Reshaping a minibinder for a Gfo/Idh/MocA family protein

The surface this binder covers is an exposed strand edge and a neighbouring, largely hydrophobic helical face on a Gfo/Idh/MocA family protein from Pseudomonadota. The 76-residue binder pairs its second strand with that edge and lays a helix alongside. Nothing here is measured: structures and effects on binding are all model predictions.

Target: MTSDAVRIGVAGLGRAFMLMLPTFCADTRVRLVACAAPRAESRDAFEAEFGGTGYSDVEAMAADPEVEAIYVATPHQMHAEHVE

Starting binder: DNDNEALLVTLTLRMPAPDSDDPDAMEEFVFTLYAKPGASKRAKDLALSLAARFSADQLAASPRVRITIRIRYVSN

Structure prediction before any mutation:
């Protein structure tokens, strides 16, 4: 029971992360254990909500042996695509 | 089981931009799930499952969403 969860680190805590978050929370095989983001406020909010370890840089998170998989959420941007 | 193969699952999601001044504007999100070299089969299977579930949910929610999935196993 649940100790089989996959430990996931999250790079990027913006809208792309927020879009995936319901999928993460719905799956009991997911355990969020780390995050990487440049702003301490963002890391602190993640840690308060999910626990785990915050990193200022993705490479440091990737080197963490507790992190089995990494989710990279590219910062979103608006694309003004006129009719193509 | 020690497998040195990494798995990279990349989703590109394009959807209408809700707050744009242009009603035809699209937002693009790129999501990458990366199972590190040496990750278990369980971790790799979960990455694929999450990508599939997320994609299905987004497509069910809106007919205007476009999704591309790329899957790569990376050796060495």
């Amino acid at each position: 029971m649940t100790s089989d969860a996959v430990r996931i680190g999250v790079a990027g805590l913006g809208r792309a992360f927020m879009l995936m978050l319901p999928t993460f929370c719905a799956d009991t095989r997911v355990r969020l254990v780390a995050c990487a983001a440049p702003r301490a406020e963002s890391r602190d909010a993640f840690e308060a909500e999910f626990g785990g370890t915050g990193y200022s840089d993705v490479e440091a998170m990737a080197a963490d042996p507790e992190v089995e998989a990494i989710y990279v959420a590219t910062p979103h941007q608006m694309h003004a695509e006129h009719v193509e | 089981d020690n497998d040195n193969e990494a798995l990279l699952v990349t989703l590109t999601l394009r959807m209408p931009a809700p707050d744009s001044d242009d009603p035809d504007a699209m937002e693009e999100f790129v999501f990458t799930l990366y199972a590190k070299p040496g990750a278990s089969k369980r971790a790799k299977d979960l990455a694929l499952s999450l990508a599939a579930r997320f994609s299905a949910d987004q497509l069910a929610a809106s007919p205007r969403v476009r999704i591309t999935i790329r899957i790569r196993y990376v050796s060495n």

Each design makes several swaps in the parent, the best design so far. Binder residues go by position, while labels such as R15 always mean target residues.

Problem: What follows from D to N at position 24, F to Y at 29, F to W at 31 and L to Y at 50? Both phenylalanines touch A16 and L19; the leucine meets F24, D27 and V30.

Solution: The modelled interface deteriorates. All three new rings add hydrogen bonds, so contacts alone do not explain the loss.

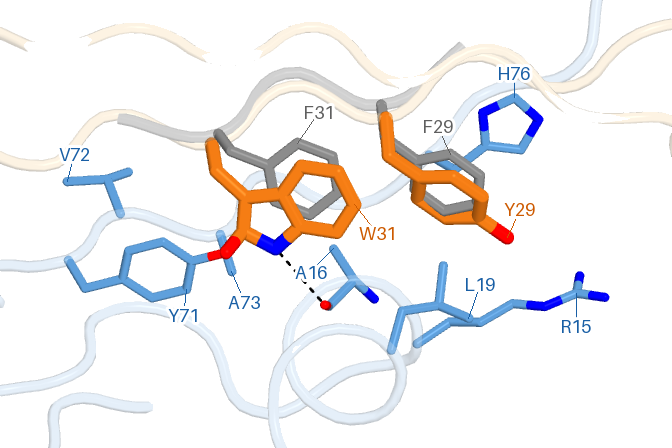
Swaps at 29 and 31 near R15, L19 and Y71, with old side chains gray, new ones orange and target residues blue. These views use one predicted model apiece and draw its polar contacts as dashes; the text goes by what most predictions agree on, which may be fewer bonds.

Problem: What about D to E at position 24, F to Y at 29, L to S at 33 and L to Y at 46? Leucine 33 touches Y71; leucine 46 rests against V6, R29 and V30.

Solution: The predicted effect is negative. Position 29 loses H76 and 46 loses V30, suggesting a looser fit.

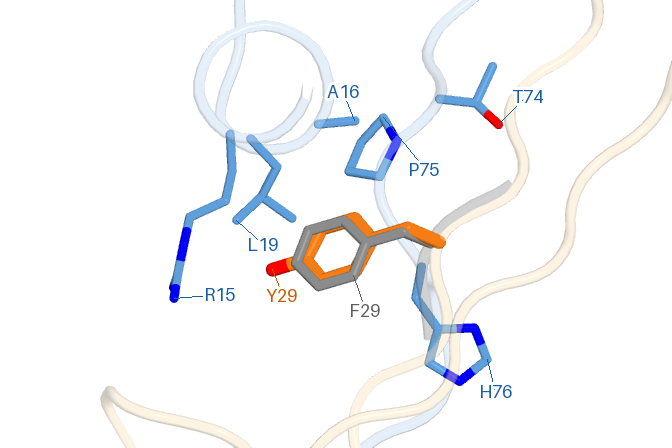
F to Y at position 29, near R15 and H76.

Problem: Do E to D at position 5, D to G at 24, V to T at 30 and S to T at 55 matter? Only the valine engages firmly, hydrogen-bonding to T74.

Solution: The score is essentially level. Threonine keeps those bonds, presumably because they use the backbone.

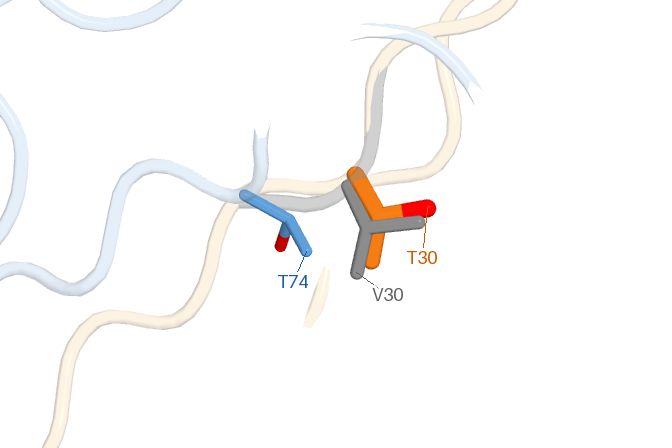
V to T at position 30, beside T74.

Problem: How does the binder take F to L at position 31, R to E at 42, A to F at 43 and L to T at 50? The arginine forms a salt bridge with D4, and the alanine touches V6.

Solution: The modelled interface deteriorates sharply, and the binder shifts. Glutamate loses D4, which may repel it, while phenylalanine may crowd the space beside V6.

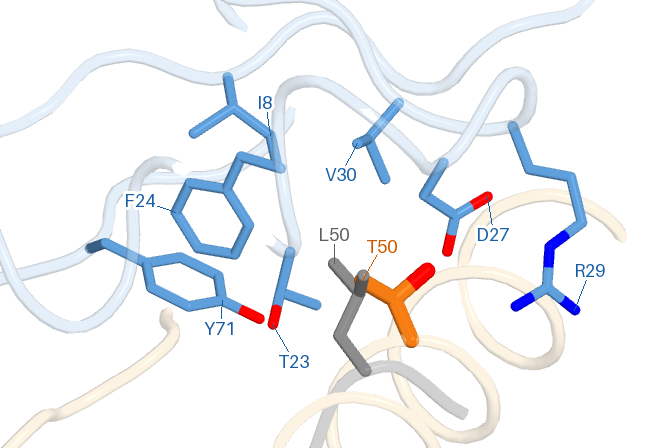
L to T at position 50, near F24 and V30.

Problem: What comes of E to Y at position 27, S to Y at 40, A to W at 43 and L to M at 46? The glutamate pairs with R15; positions 43 and 46 share V6.

Solution: This design is far inferior by the score. The R15 salt bridge disappears, and tryptophan reaches nothing beyond V6, again hinting that 43 has little room.

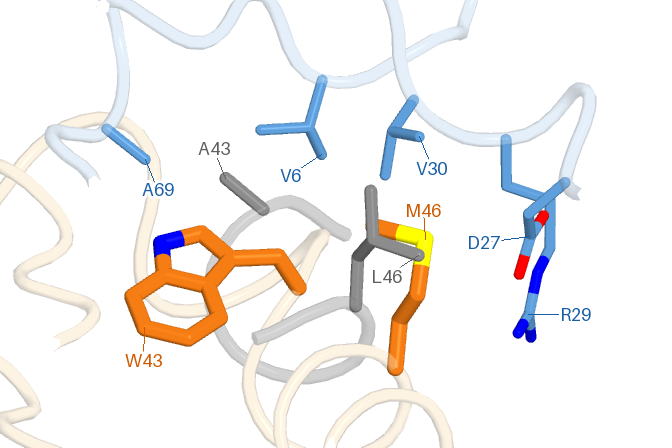
Swaps at 43 and 46, near V6 and V30.

Problem: And L to R at position 8, A to D at 17, S to T at 55 and L to K at 59? Only the alanine has a steady partner, M78.

Solution: The predicted effect is neutral. None of the new residues holds the target, so that M78 contact seems dispensable.

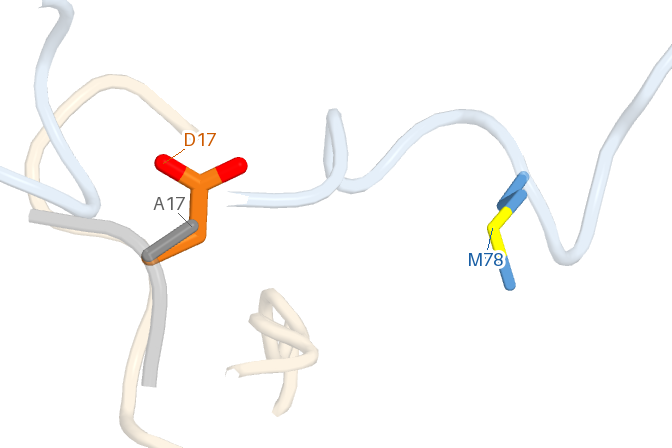
A to D at position 17, near M78.

Problem: Where do S to T at position 20, F to Y at 29, F to L at 31 and L to W at 50 lead? The last three cover the helical face from R15 to D27.

Solution: The modelled interface holds steady. Leucine 31 gives up A16, L19 and Y71 for M20 and A73, while tryptophan spreads to M20, T23 and Y71, perhaps compensating.

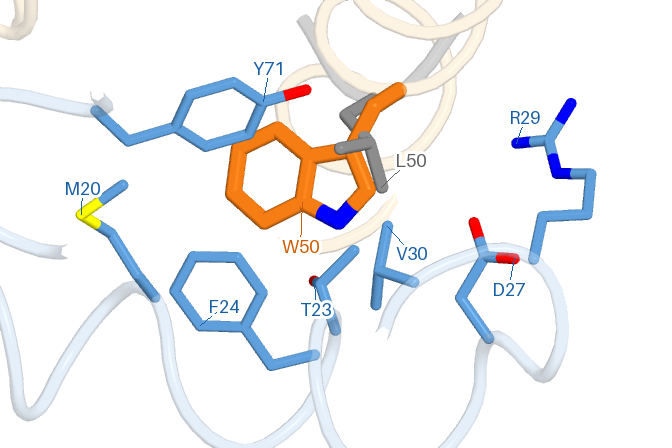
L to W at position 50, near M20, F24 and Y71.

Problem: What happens with P to E at position 18, A to V at 25, A to Y at 35 and A to H at 39? These only graze R15, H79 and the E68 region.

Solution: The result is inferior by the score. Histidine gains E68 and position 29 loses H76, but no clear cause emerges.

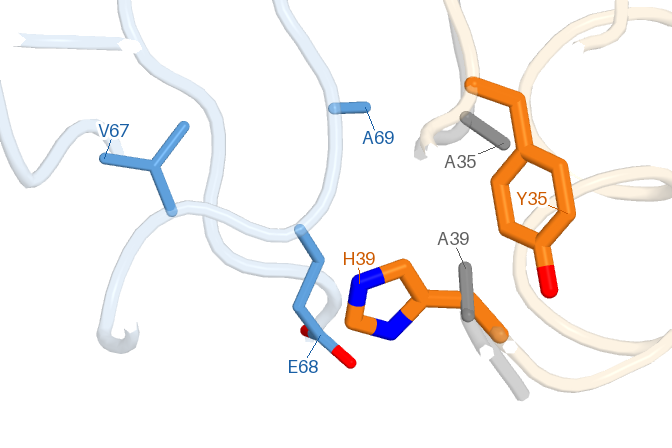
Swaps at 35 and 39, near E68 and A69.

Problem: How about T to I at position 32, Y to H at 34, L to K at 50 and F to K at 54? The first two pair with V72 and I70; the phenylalanine covers L19 and M20.

Solution: The predicted effect is negative. Lysine 50 bridges to D27 but loses V30, and lysine 54 loses L19. Charged groups probably suit this greasy patch poorly.

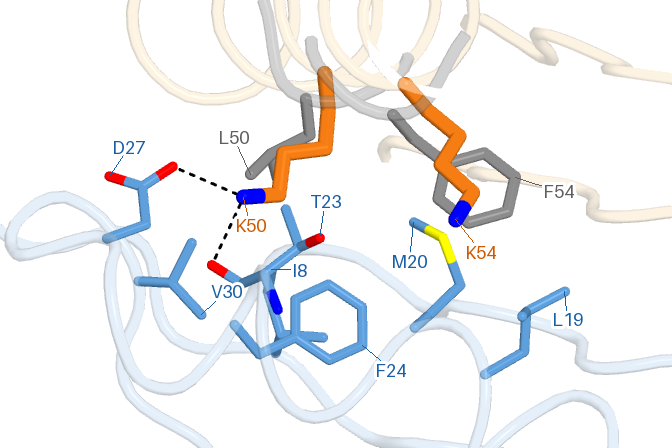
Lysines swapped in at 50 and 54, near L19, F24 and D27.

Problem: What do F to E at position 29, F to L at 31, K to L at 36 and L to V at 46 do? The lysine hydrogen-bonds to the backbone of A62, D64 and V67.

Solution: The modelled interface deteriorates. Leucine cannot make those side-chain bonds, valine falls short of V30, and glutamate only skims the target; each may contribute.

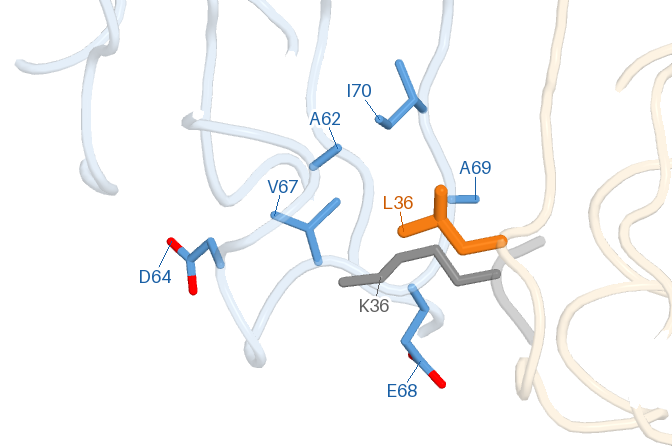
K to L at position 36, near A62, D64 and V67.

Problem: Do S to K at position 20, E to H at 28, Y to R at 34 and A to V at 39 register? The tyrosine pairs with I70; the others merely brush the target.

Solution: The score hardly moves. Arginine preserves the I70 backbone bond, which seems indifferent to the side chain.

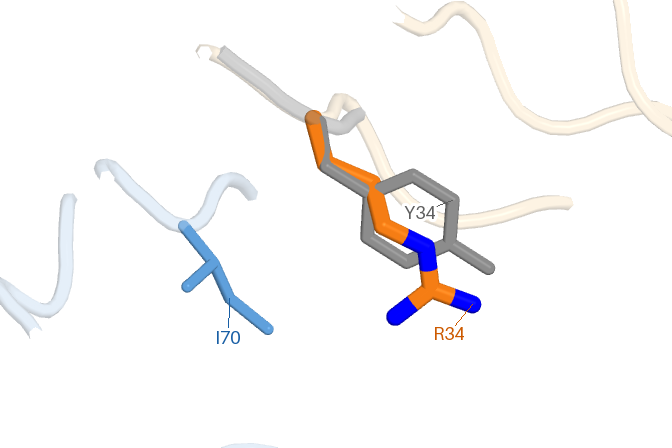
Y to R at position 34, beside I70.

Problem: What of M to Y at position 26, F to A at 29, V to T at 30 and Y to L at 34? The phenylalanine spans R15, A16, L19 and H76; the rest bond through their backbones.

Solution: The predicted effect is negligible. Alanine retains only H76, while tyrosine settles against H79 and E81. The ring at 29 appears replaceable.

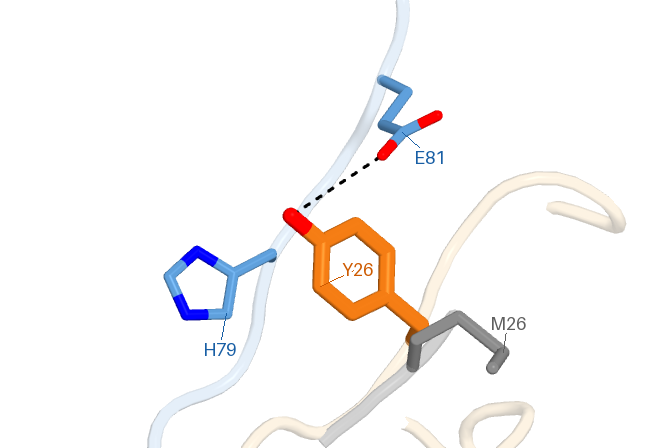
M to Y at position 26, near H79 and E81.

Problem: How do D to E at position 24, F to L at 29, L to F at 33 and L to M at 46 fare? The leucines touch Y71 and the V6 patch respectively.

Solution: The design is inferior by the score. Methionine keeps the same partners and phenylalanine adds M20, but leucine 29 trades its contacts for P75. Since alanine was tolerated there, the cause is uncertain.

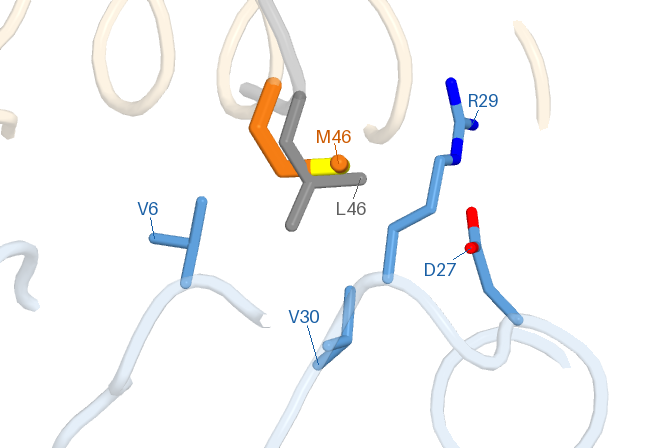
L to M at position 46, near V6, R29 and V30.

Problem: What results from L to A at position 13, M to Y at 26, F to R at 29 and Y to F at 34? Leucine grazes L19, phenylalanine lies against R15 and H76, and the others pair with H79 and I70.

Solution: The modelled interface improves, and this becomes the parent. Arginine hydrogen-bonds to H76 and tyrosine leans on H79. These gains may outweigh repulsion from nearby R15, though no swap is isolated.

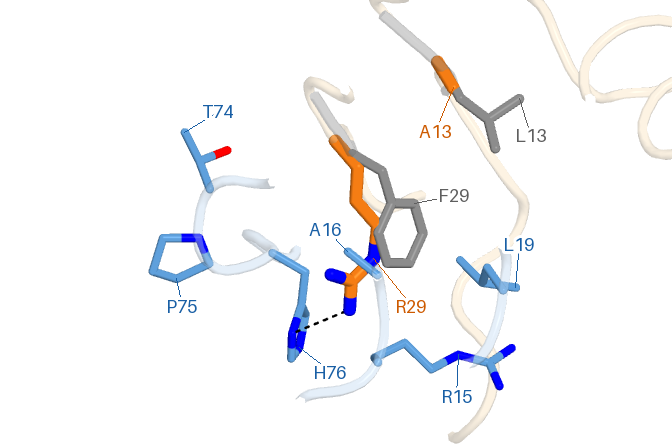
Swaps at 13 and 29, near R15, L19 and H76.

Problem: What follows P to A at position 18, Y to K at 26, E to D at 28 and R to L at 42? Positions 26 and 28 pair with H79 and Q77, and 42 touches D4.

Solution: The predicted effect is negative. Leucine keeps D4 and adds V6, but both backbone pairings vanish, possibly loosening this end of the strand.

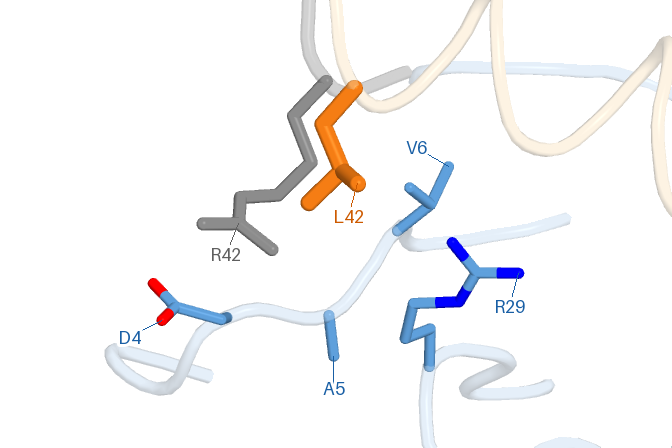
R to L at position 42, near D4 and V6.

Problem: And R to E at position 29, F to V at 34, K to H at 36 and L to Q at 46? These meet R15 and H76, I70, the A62 to E68 stretch, and the V6 patch, respectively.

Solution: The modelled interface deteriorates badly, despite a new salt bridge to R15. Histidine misses A62 and D64, and polar glutamine loses V30, both plausible costs.

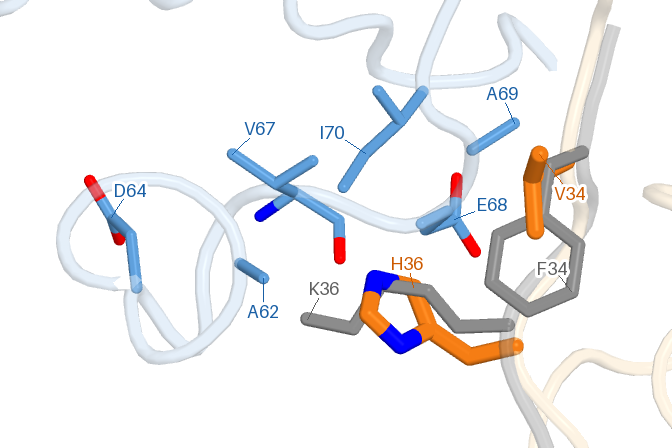
Swaps at 34 and 36, near A62, V67 and I70.

Problem: What about E to D at position 28, V to I at 30, T to L at 32 and S to P at 75? The first three pair with Q77, T74 and V72; the serine has no partner.

Solution: This design is superior by the score and becomes the parent. Leucine keeps its backbone bond and adds hydrophobic contact with V72, a possible benefit. The bonds at 28 and 30 disappear, so contacts explain the gain only partly.

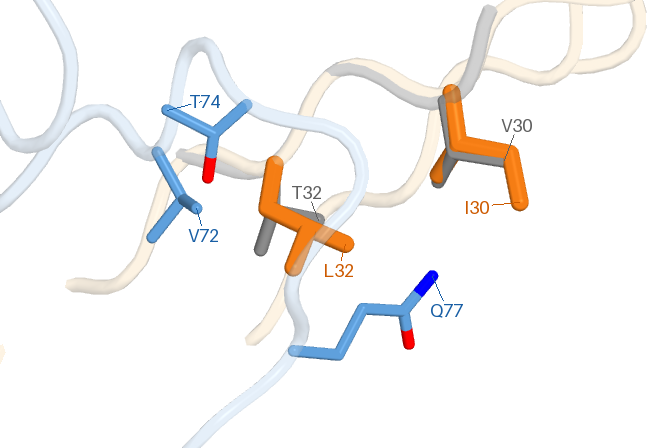
Swaps at 30 and 32, near V72 and T74.

Problem: How do F to Y at position 31, L to F at 33, K to R at 36 and R to S at 53 play out? The first two share Y71, lysine grips the V67 loop, and arginine touches T23.

Solution: The predicted effect is strongly negative. Arginine 36 keeps the side-chain hydrogen bonds but loses the E68 backbone pairing and I70 contact. Tyrosine loses L19 and serine scarcely reaches T23, so the damage may be cumulative.

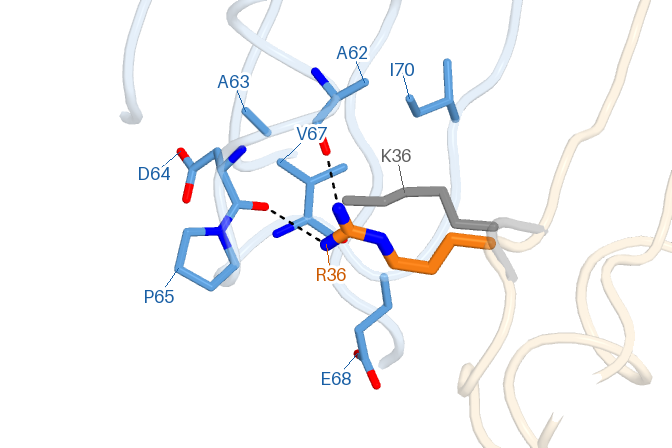
K to R at position 36, near D64, E68 and I70.

Problem: What comes of A to E at position 35, L to V at 46, S to N at 49 and R to H at 53? Alanine grazes E68, leucine reaches V30, serine hydrogen-bonds to R29, and arginine touches T23.

Solution: The result is far inferior by the score. Histidine gains a bond to D27, but valine loses V30 and asparagine loses the R29 bond, probably weakening the helix's hold.

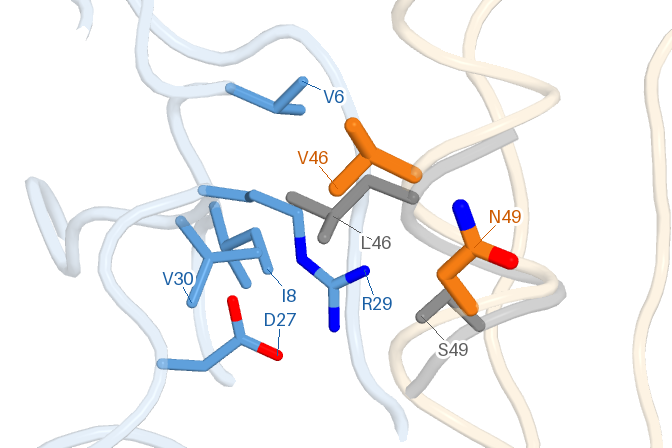
Swaps at 46 and 49, near V6, R29 and V30.

The best design has a confidently predicted interface and outranks the start. It carries L to A at position 13, M to Y at 26, E to D at 28, F to R at 29, V to I at 30, T to L at 32, Y to F at 34 and S to P at 75.

Final binder: DNDNEALLVTLTARMPAPDSDDPDAYEDRIFLLFAKPGASKRAKDLALSLAARFSADQLAASPRVRITIRIRYVPN

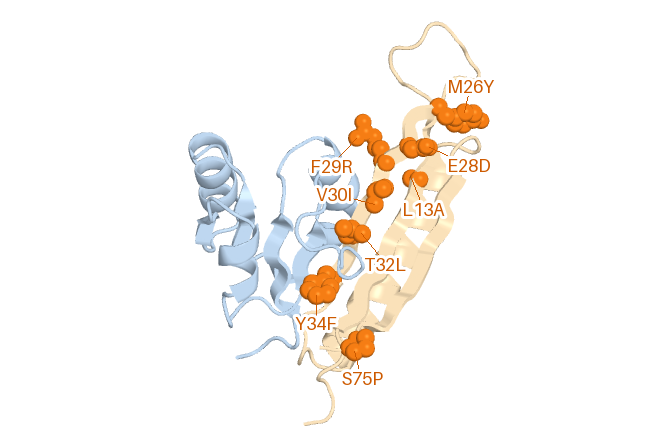
The final complex, target pale blue and binder pale orange, with changed side chains as orange spheres.

Swaps always came in groups, so single-position advice is inference. The predictions favor backbone pairing from 32 and 34 to V72 and I70, with leucine at 32 covering V72. They favor lysine at 36 for the backbone of A62, D64 and V67, phenylalanine at 31 and leucine at 33 against Y71, and arginine at 29 beside R15, although that position tolerates variety.

On the binder's helix, they favor arginine at 42 near D4, small alanine at 43, leucine at 46 reaching V6 and V30, serine at 49 for R29, and arginine at 53 over T23. Positions 50 and 54 suit sizeable hydrophobic side chains over F24, L19 and M20. The things to avoid are bulk at 43, replacements at 36 or 46, and charges on that hydrophobic face, even when they offer a new salt bridge.